An arginine stood out at the target site, set on a helix just ahead of a short loop and amid leucines, valines and alanines, with other charged side chains along the margins. The target was an Anaeromyxobacter protein containing a putative MazG NTP pyrophosphohydrolase catalytic core domain, and the binder was an 89-residue minibinder. All structures were computed, and calculation rather than experiment decided whether a change helped, hurt or left binding alone.

Target sequence: MSHADAHRAIEKEILGERAGALARAVDALERALLELASAVHGRREHRLREYLLEEACERLWFVVVQREAIGLTRHEVLYEVLRIPAEVRRAMGPRRRR

Starting binder sequence: QLSSATISLISGIRPFLISYLKKKKNPFAIAYLLSSVRKANGNPEAIIRAIVKAILLAVDDDDDDDDDDDDDELRSFAVLLASILRRRR

A model of the two together, with the target as the first chain:
């Protein structure tokens, strides 16, 4: 194996790890959104709903931060594809720092 | 479990997405897509999930060059594919 091939293999592994972290953050966000939607449907406790809303906002923030860390600066595709509720997006404003 | 129309859509999206990722020089999305498709081992649902995530790793609306039509098309594919995943419960 040439030194150039070994270097490329290491670079590929590092890029795969970073992409995997973002993909896992997207999965966590999707789960939080599902739980939030289920709480509206099946429960009457507004404290549970508030907790799940805050969790979804935190997971959205993590995904946004990780996209920005790899150079992606606009997130409309994220909001559209995952159907992020306006309530969750709004809580991501000044209170959530970006 | 997936319709043949959905499987055909997946087959057309993959080469378009790969071409887009090479043009944008996005090594994160290429690495993720290749690894995830390999892990999927032919499972169409796993391939759809990989394609949606690769699009989320690649599309940046801050680009104002001639590629805006490709960005819009990939966004539309991802929205459609994500809706298909949601219908499967």
């Amino acid at each position: 194996m040439s030194h150039a091939d070994a270097h490329r293999a290491i670079e590929k592994e590092i890029l795969g790890e970073r992409a995997g972290a973002l993909a896992r953050a997207v999965d966590a966000l999707e789960r939080a959104l599902l739980e939030l939607a289920s709480a509206v449907h099946g429960r009457r406790e507004h404290r549970l709903r508030e907790y799940l809303l805050e969790e979804a906002c935190e997971r959205l923030w993590f995904v946004v931060v990780q996209r920005e860390a790899i150079g992606l600066t606009r997130h409309e595709v994220l909001y559209e594809v995952l159907r992020i509720p306006a309530e969750v997006r709004r809580a991501m404003g000044p209170r959530r720092r970006r | 479990q997936l319709s043949s129309a959905t499987i055909s859509l997946i087959s057309g999206i993959r080469p378009f997405l790969i071409s887009y990722l090479k043009k944008k020089k996005n090594p994160f999305a290429i690495a993720y897509l290749l690894s995830s498709v390999r892990k999927a081992n032919g499972n169409p649902e796993a391939i759809i999930r990989a394609i949606v995530k690769a699009i989320l790793l690649a599309v940046d609306d801050d680009d104002d060059d001639d590629d805006d039509d490709d960005d819009d098309e990939l966004r539309s594919f991802a929205v459609l594919l994500a809706s298909i995943l949601r219908r499967r419960r």

In the starting model, Pro27, Phe28 and Tyr32 of the binder's second helix lay along the target stretch from Leu15 to Ala23. On its third helix, Lys53 paired with target Asp27, while Leu56 sat among nonpolar side chains and hydrogen-bonded through its backbone to that arginine, Arg67. An aspartate-rich binder loop ran past target residues 72 to 77, and the fourth helix covered target Glu80 and Val81. Each variant was compared with the parent sequence, meaning the best design up to that point.

The first variant changed phenylalanine 28 to glutamine, valine 59 to glutamate and aspartate 62 to glutamine, and was expected to be a much weaker binder. It could not be placed reliably on the target. In the parent, Phe28 had rested against target Leu15, Arg18 and Ile70, Val59 against Val77, and Asp62 against Arg74. Making two hydrophobic contact residues polar was a plausible cause, though the substitutions could not be separated.

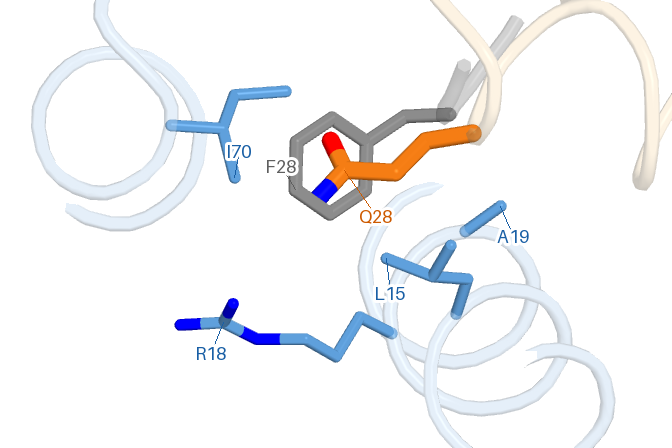
Phenylalanine 28 to glutamine, with the old side chain in gray, the new one in orange, and target Leu15, Arg18, Ala19 and Ile70 in blue. Dashes in these pictures mark polar contacts in a single prediction; the text goes by what most predictions agree on, which may be fewer bonds.

Proline 27 to glycine, alanine 31 to asparagine and aspartate 72 to glutamate together left predicted binding about where it was. Glycine gave up the proline's contact with target Leu15, residue 31 only grazed that leucine in either form, and binder position 72 made no lasting contact. The proline's contribution appeared dispensable, and the parent was kept.

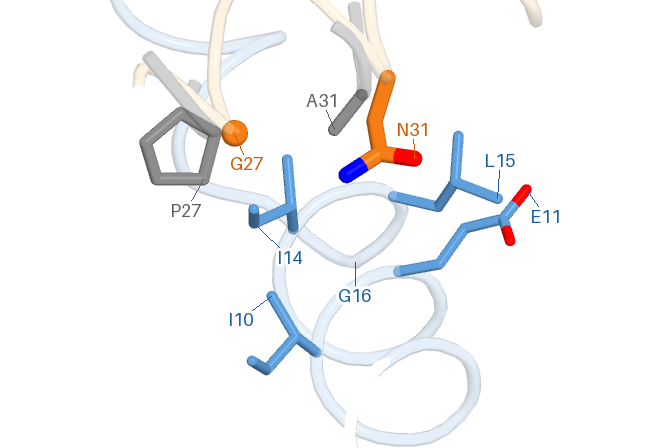
Alanine 31 to asparagine and proline 27 to glycine, near target Ile14, Leu15 and Gly16.

Changing aspartate 60 to leucine and arginine 75 to tryptophan was predicted to destabilize the complex severely. No dependable bound arrangement emerged. Asp60 had hydrogen-bonded to the backbone of target Thr73 and Arg74, and Arg75 had formed a salt bridge with target Glu80. A leucine side chain cannot accept hydrogen bonds and tryptophan carries no charge, so either loss may have mattered.

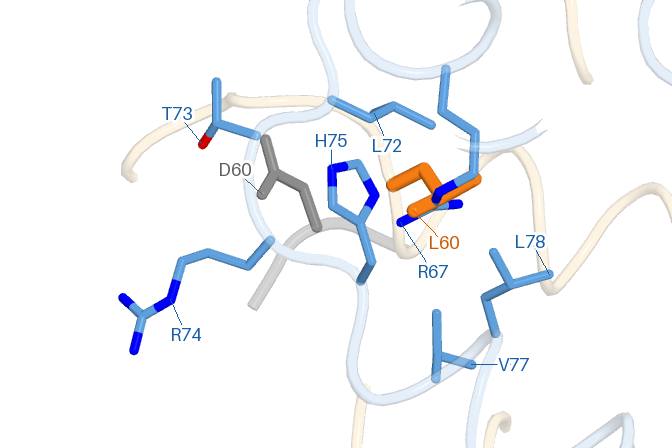
Aspartate 60 to leucine beside target Leu72, Thr73 and Arg74, with the variant overlaid on the parent's pose.

A variant with alanine 31 to serine, valine 59 to tyrosine and aspartate 61 to tryptophan was predicted to diminish binding sharply. Its position on the target was left uncertain. Val59 had touched target Val77 and made a backbone hydrogen bond to Arg67, while Asp61 had sat near the like-charged Glu76. Two large rings may have crowded this closely fitted loop, outweighing any relief from repulsion.

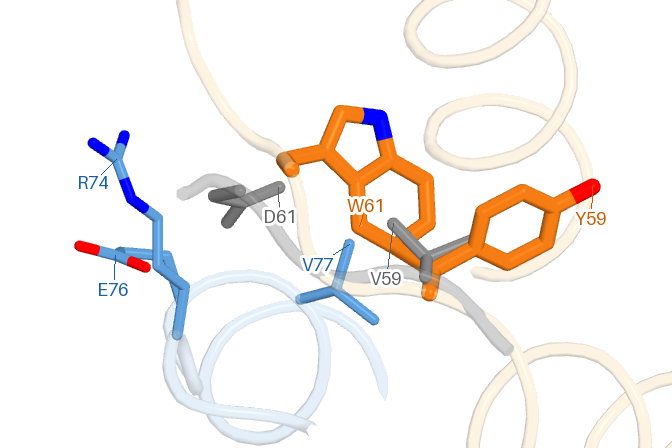
Valine 59 to tyrosine and aspartate 61 to tryptophan, with target Arg74, Glu76 and Val77.

With aspartate 61 to glutamine and alanine 82 to phenylalanine, the complex was predicted to be about as stable as before. Gln61 removed the negative charge near target Glu76, and Phe82 reached Glu30, Val81 and Leu82, where alanine had only brushed Val81. Binder Arg49 and Asp60 gained salt bridges with target Glu30 and Arg74, respectively, but binder Arg86 lost its hold on Val81 and Arg83. Gains and losses may have cancelled, and the parent remained.

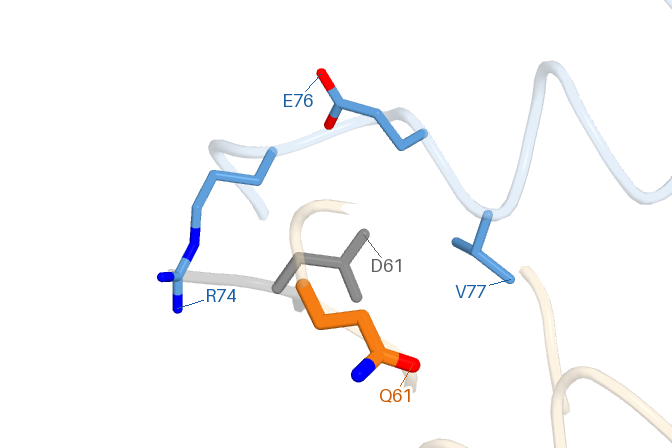
Aspartate 61 to glutamine, alongside target Arg74, Glu76 and Val77.

Leucine 56 to glutamate, aspartate 61 to threonine and arginine 86 to tyrosine gave what was expected to be a far weaker binder. The model settled on no trustworthy complex. Leu56 had nestled among target Val26, Val77, Leu78 and Val81, where burying a carboxylate would be costly. Arg86 had also donated a hydrogen bond to the Val81 backbone, so the blame could not be fixed on one position.

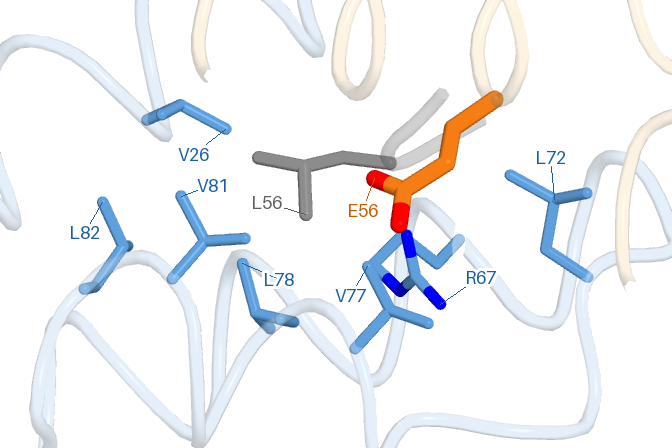
Leucine 56 to glutamate, among target Val26, Arg67, Val77, Leu78 and Val81.

Substituting phenylalanine 28 to leucine and isoleucine 51 to valine made little difference to predicted binding. Leu28 kept the ring's contacts with target Leu15, Arg18 and Ile70 and added Ala19, while position 51 stayed off the interface. An aliphatic side chain seemed to serve as well as an aromatic one here, but the variant was not adopted.

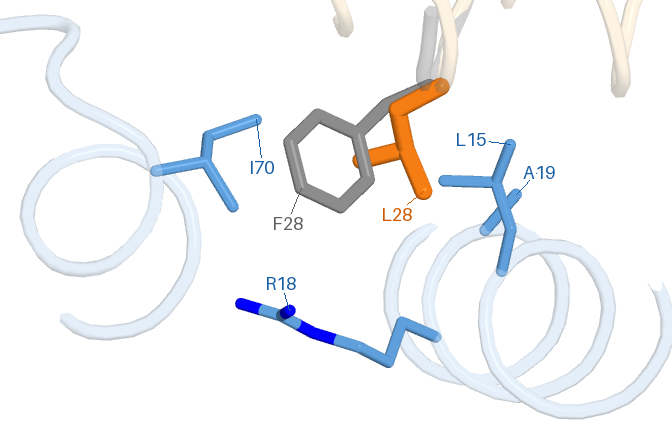
Phenylalanine 28 to leucine, facing target Leu15, Arg18, Ala19 and Ile70.

Phenylalanine 28 to leucine, this time with valine 37 to isoleucine and aspartate 71 to glutamate, was predicted to boost binding. Leu28 lay against target Arg18, Ala19 and Ile70, and neither of the other positions had a persistent target contact. Since the same leucine had brought no gain in the previous variant, the contacts did not explain the result. Glutamate favors helices more than aspartate does, so an effect on the binder's own fold was possible. All three substitutions entered the parent sequence.

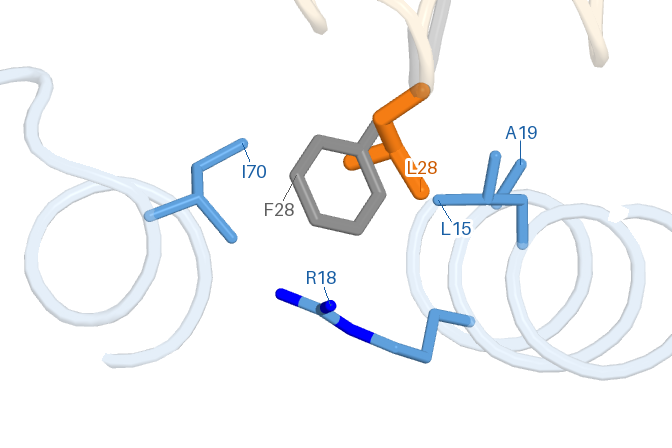
Phenylalanine 28 to leucine in this variant, with target Leu15, Arg18, Ala19 and Ile70.

The combination of leucine 28 to glutamate, arginine 75 to isoleucine and arginine 89 to tyrosine was predicted to destabilize the complex. Glu28 gained a hydrogen bond to the target's Ala19 backbone and touched Leu15, but let go of Ile70. Ile75 still met target Val77 yet could not replace the salt bridge to Glu80, and Tyr89 lost a marginal contact with Glu30. The new hydrogen bond apparently did not repay the lost packing and charge pairing.

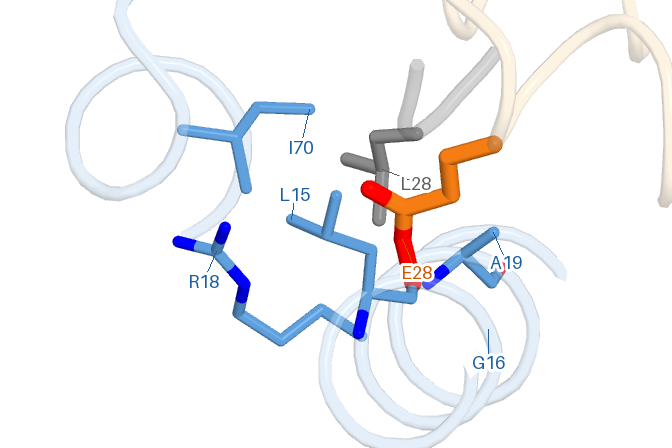
Leucine 28 to glutamate, near target Leu15, Arg18, Ala19 and Ile70.

Alanine 58 to arginine with arginine 86 to alanine was expected to yield a much weaker binder. No credible docking was found. Ala58 had only skimmed target Leu72, and a long cation might fit poorly there. Ala86, meanwhile, could neither reach the Val81 backbone nor lie against Arg83 as the arginine had, although it removed a close approach of positive charges.

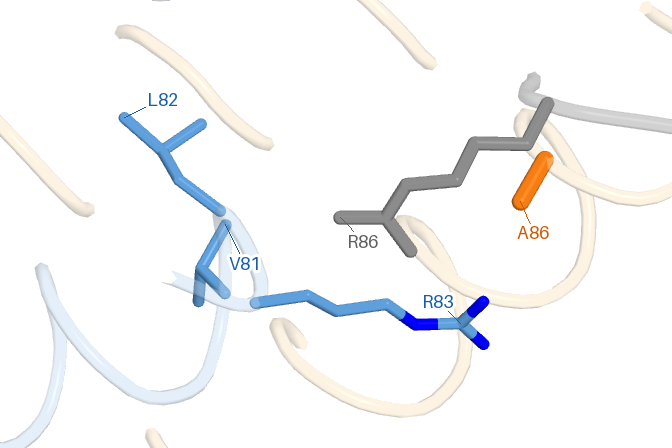
Arginine 86 to alanine, opposite target Val81, Leu82 and Arg83.

Predicted binding was essentially unchanged by alanine 5 to serine and aspartate 72 to glutamate. Neither binder position engaged the target consistently, before or after. A like-charge approach between binder Arg38 and target Lys12 disappeared without evident benefit, and the parent stood.

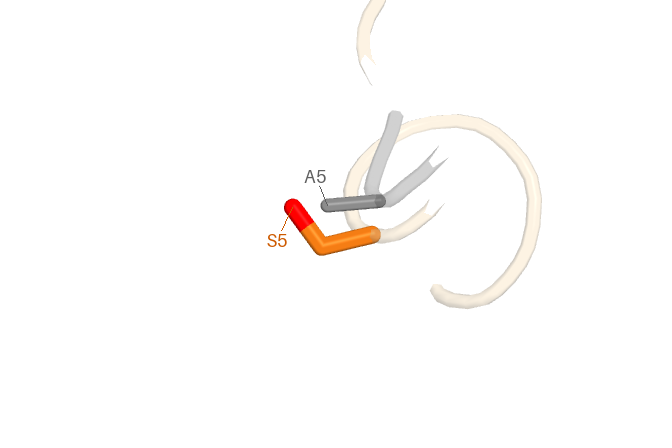
Alanine 5 to serine, with no target residue near enough to be drawn.

Leucine 57 to methionine and aspartate 61 to glycine were together predicted to stabilize the complex greatly. In this parent Leu57 had touched only target Leu22, whereas the longer, flexible methionine spread across Ala19, Leu22 and Ala23. Gly61 traded contact with the acidic target Glu76 for a backbone hydrogen bond to Arg74. Binder Asp60 lost a hydrogen bond to Thr73, and Arg38 no longer approached target Lys12.

Glutamine at 61 had earlier removed the same charge with no net gain, which hinted that glycine's backbone freedom or methionine's packing mattered more than neutralization. Neither substitution was tested alone, and both were carried into the new parent sequence.

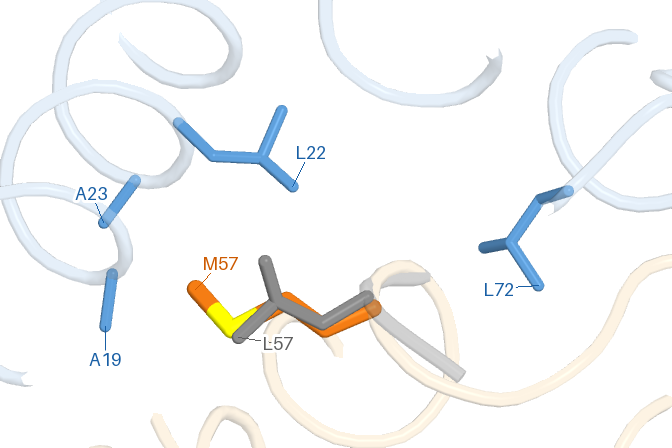
Leucine 57 to methionine, beside target Ala19, Leu22, Ala23 and Leu72.

A variant carrying leucine 56 to methionine and alanine 58 to glutamine was expected to be a weaker binder. Met56 preserved the backbone bond to target Arg67 and contact with Val77, Leu78 and Val81, but lost Leu82, while Gln58 remained at the fringe of Leu72. Binder Ala78 came away from Val81, and Asp60 exchanged its bond to the Thr73 backbone for a main-chain bond with Arg74. Branched leucine may have filled this hollow better.

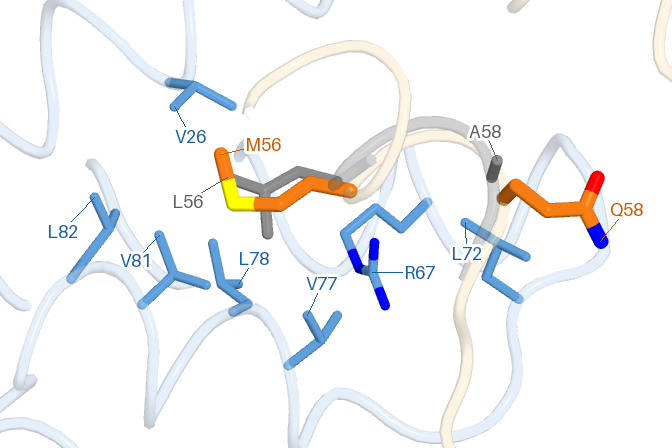
Leucine 56 to methionine and alanine 58 to glutamine, with target Arg67, Leu72, Val77, Leu78, Val81 and Leu82.

Three conservative substitutions, tyrosine 32 to tryptophan, lysine 53 to arginine and aspartate 60 to glutamate, were predicted to diminish binding. Trp32 covered the same target alanines, 19 and 23. Arg53 kept the Asp27 salt bridge and added Glu30 and Val26, while Glu60 held the Thr73 backbone but lost Arg74. Elsewhere, binder Leu28 slipped off Arg18 and Ile70, and Leu56 shifted from Leu82 to Val26. The larger side chains may have nudged the binder out of its closest fit.

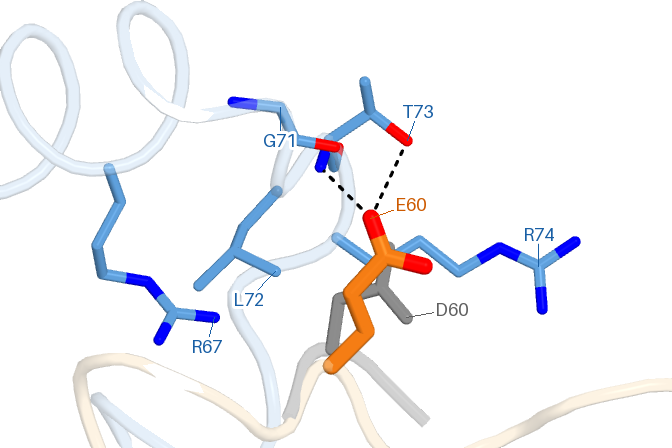
Aspartate 60 to glutamate, next to target Arg67, Leu72, Thr73 and Arg74.

Leucine 56 to tyrosine, aspartate 63 to tyrosine and arginine 75 to glutamine were predicted to destabilize the complex heavily. The binding mode became unresolved. Asp63 had scarcely met target Arg74, so the likelier causes were a bulky ring in the leucine's hollow and the loss of the charge that paired with target Glu80.

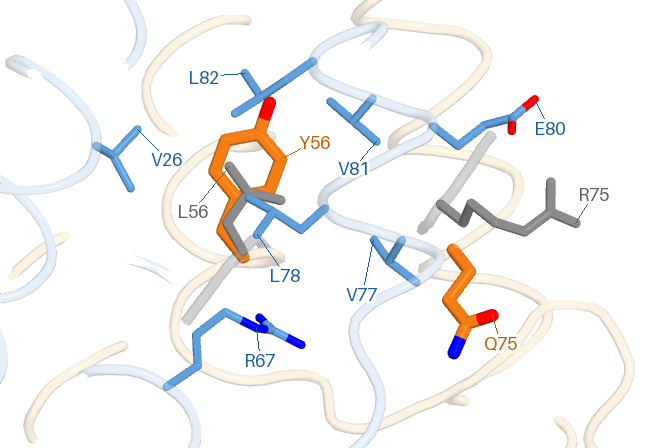
Leucine 56 to tyrosine and arginine 75 to glutamine, with target Val77, Leu78, Glu80, Val81 and Leu82.

A steep fall in predicted binding followed leucine 56 to glutamate, aspartate 60 to isoleucine and arginine 86 to glutamine. Again no reliable complex formed in the model. The variant put charge where Leu56 had met nonpolar target residues, removed the carboxylate beside the Thr73 backbone, and shortened the side chain that had reached Val81. Any of these could have contributed.

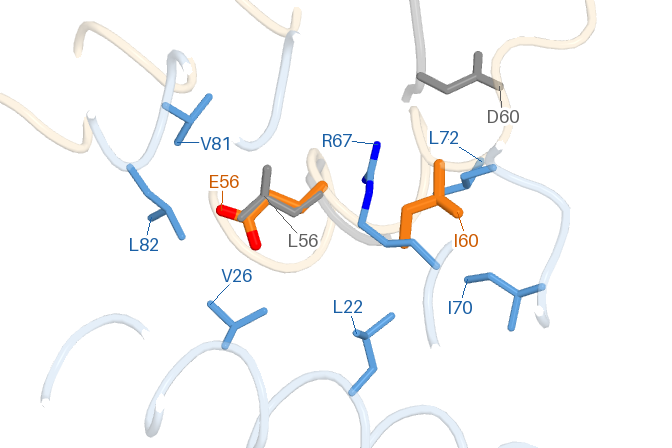
Leucine 56 to glutamate and aspartate 60 to isoleucine, overlaid on the parent's pose, with target Val26, Arg67, Leu72 and Val81.

Leucine 56 to asparagine, aspartate 60 to leucine and arginine 75 to glutamate produced what was expected to be a far weaker binder. Its placement could not be trusted. Asparagine was small and polar for the Leu56 site, Leu60 had no side-chain acceptor for the target backbone, and Glu75 would probably repel its former partner, target Glu80.

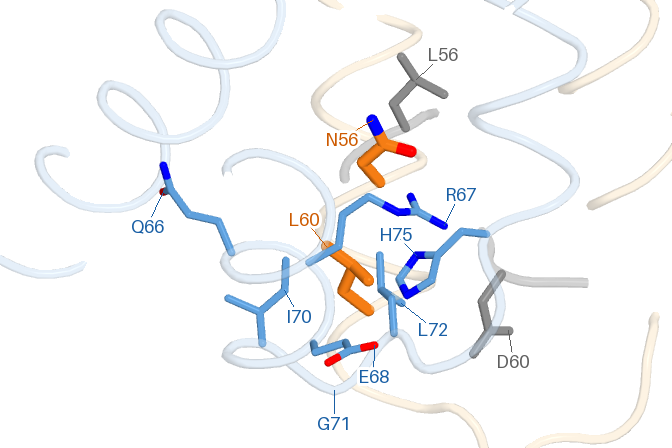
Leucine 56 to asparagine and aspartate 60 to leucine, overlaid on the parent's pose, with target Arg67, Ile70, Gly71 and Leu72.

The best design overall carried phenylalanine 28 to leucine, valine 37 to isoleucine, leucine 57 to methionine, aspartate 61 to glycine and aspartate 71 to glutamate. It was expected to be a much stronger binder than the starting design, and its interface was modelled with confidence.

Final binder sequence: QLSSATISLISGIRPFLISYLKKKKNPLAIAYLLSSIRKANGNPEAIIRAIVKAILMAVDGDDDDDDDDDEDELRSFAVLLASILRRRR

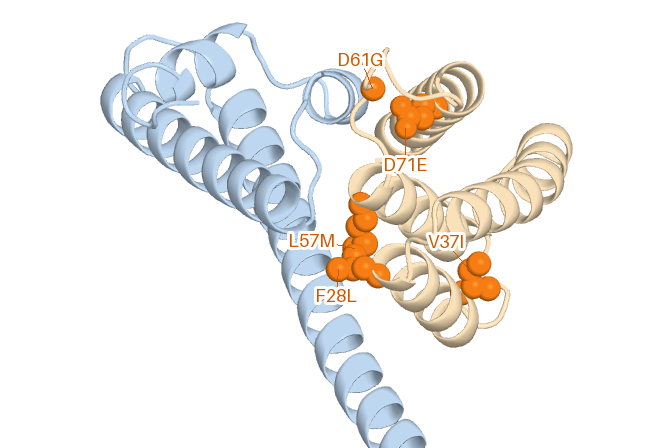
The final complex, with the target in pale blue, the binder in pale orange and the side chains that differ from the start as orange spheres.

The predictions favored a hydrophobic center on the binder: leucine at 56 against target Val77, Leu78, Val81 and Leu82, methionine at 57 across Ala19, Leu22 and Ala23, and leucine or phenylalanine at 28 near Ile70. In the loop they favored a compact valine at 59, whose backbone joined that of Leu56 in bonding to target Arg67, followed by aspartate at 60 and glycine at 61 to meet the main chain of target Thr73 and Arg74. Around the rim, the preferred design kept Tyr32 over the target's alanines, Lys53 and Arg75 paired with target Asp27 and Glu80, and Arg86 bonded to the Val81 backbone.

Because substitutions always came in groups, these preferences remained inferences. The predictions argued against polar or bulky residues at binder positions 56 and 59, hydrophobic ones at 60, polar ones at 28, and removal of the arginines at 75 and 86. They also gave no support to enlarging side chains that already fitted merely to add contacts.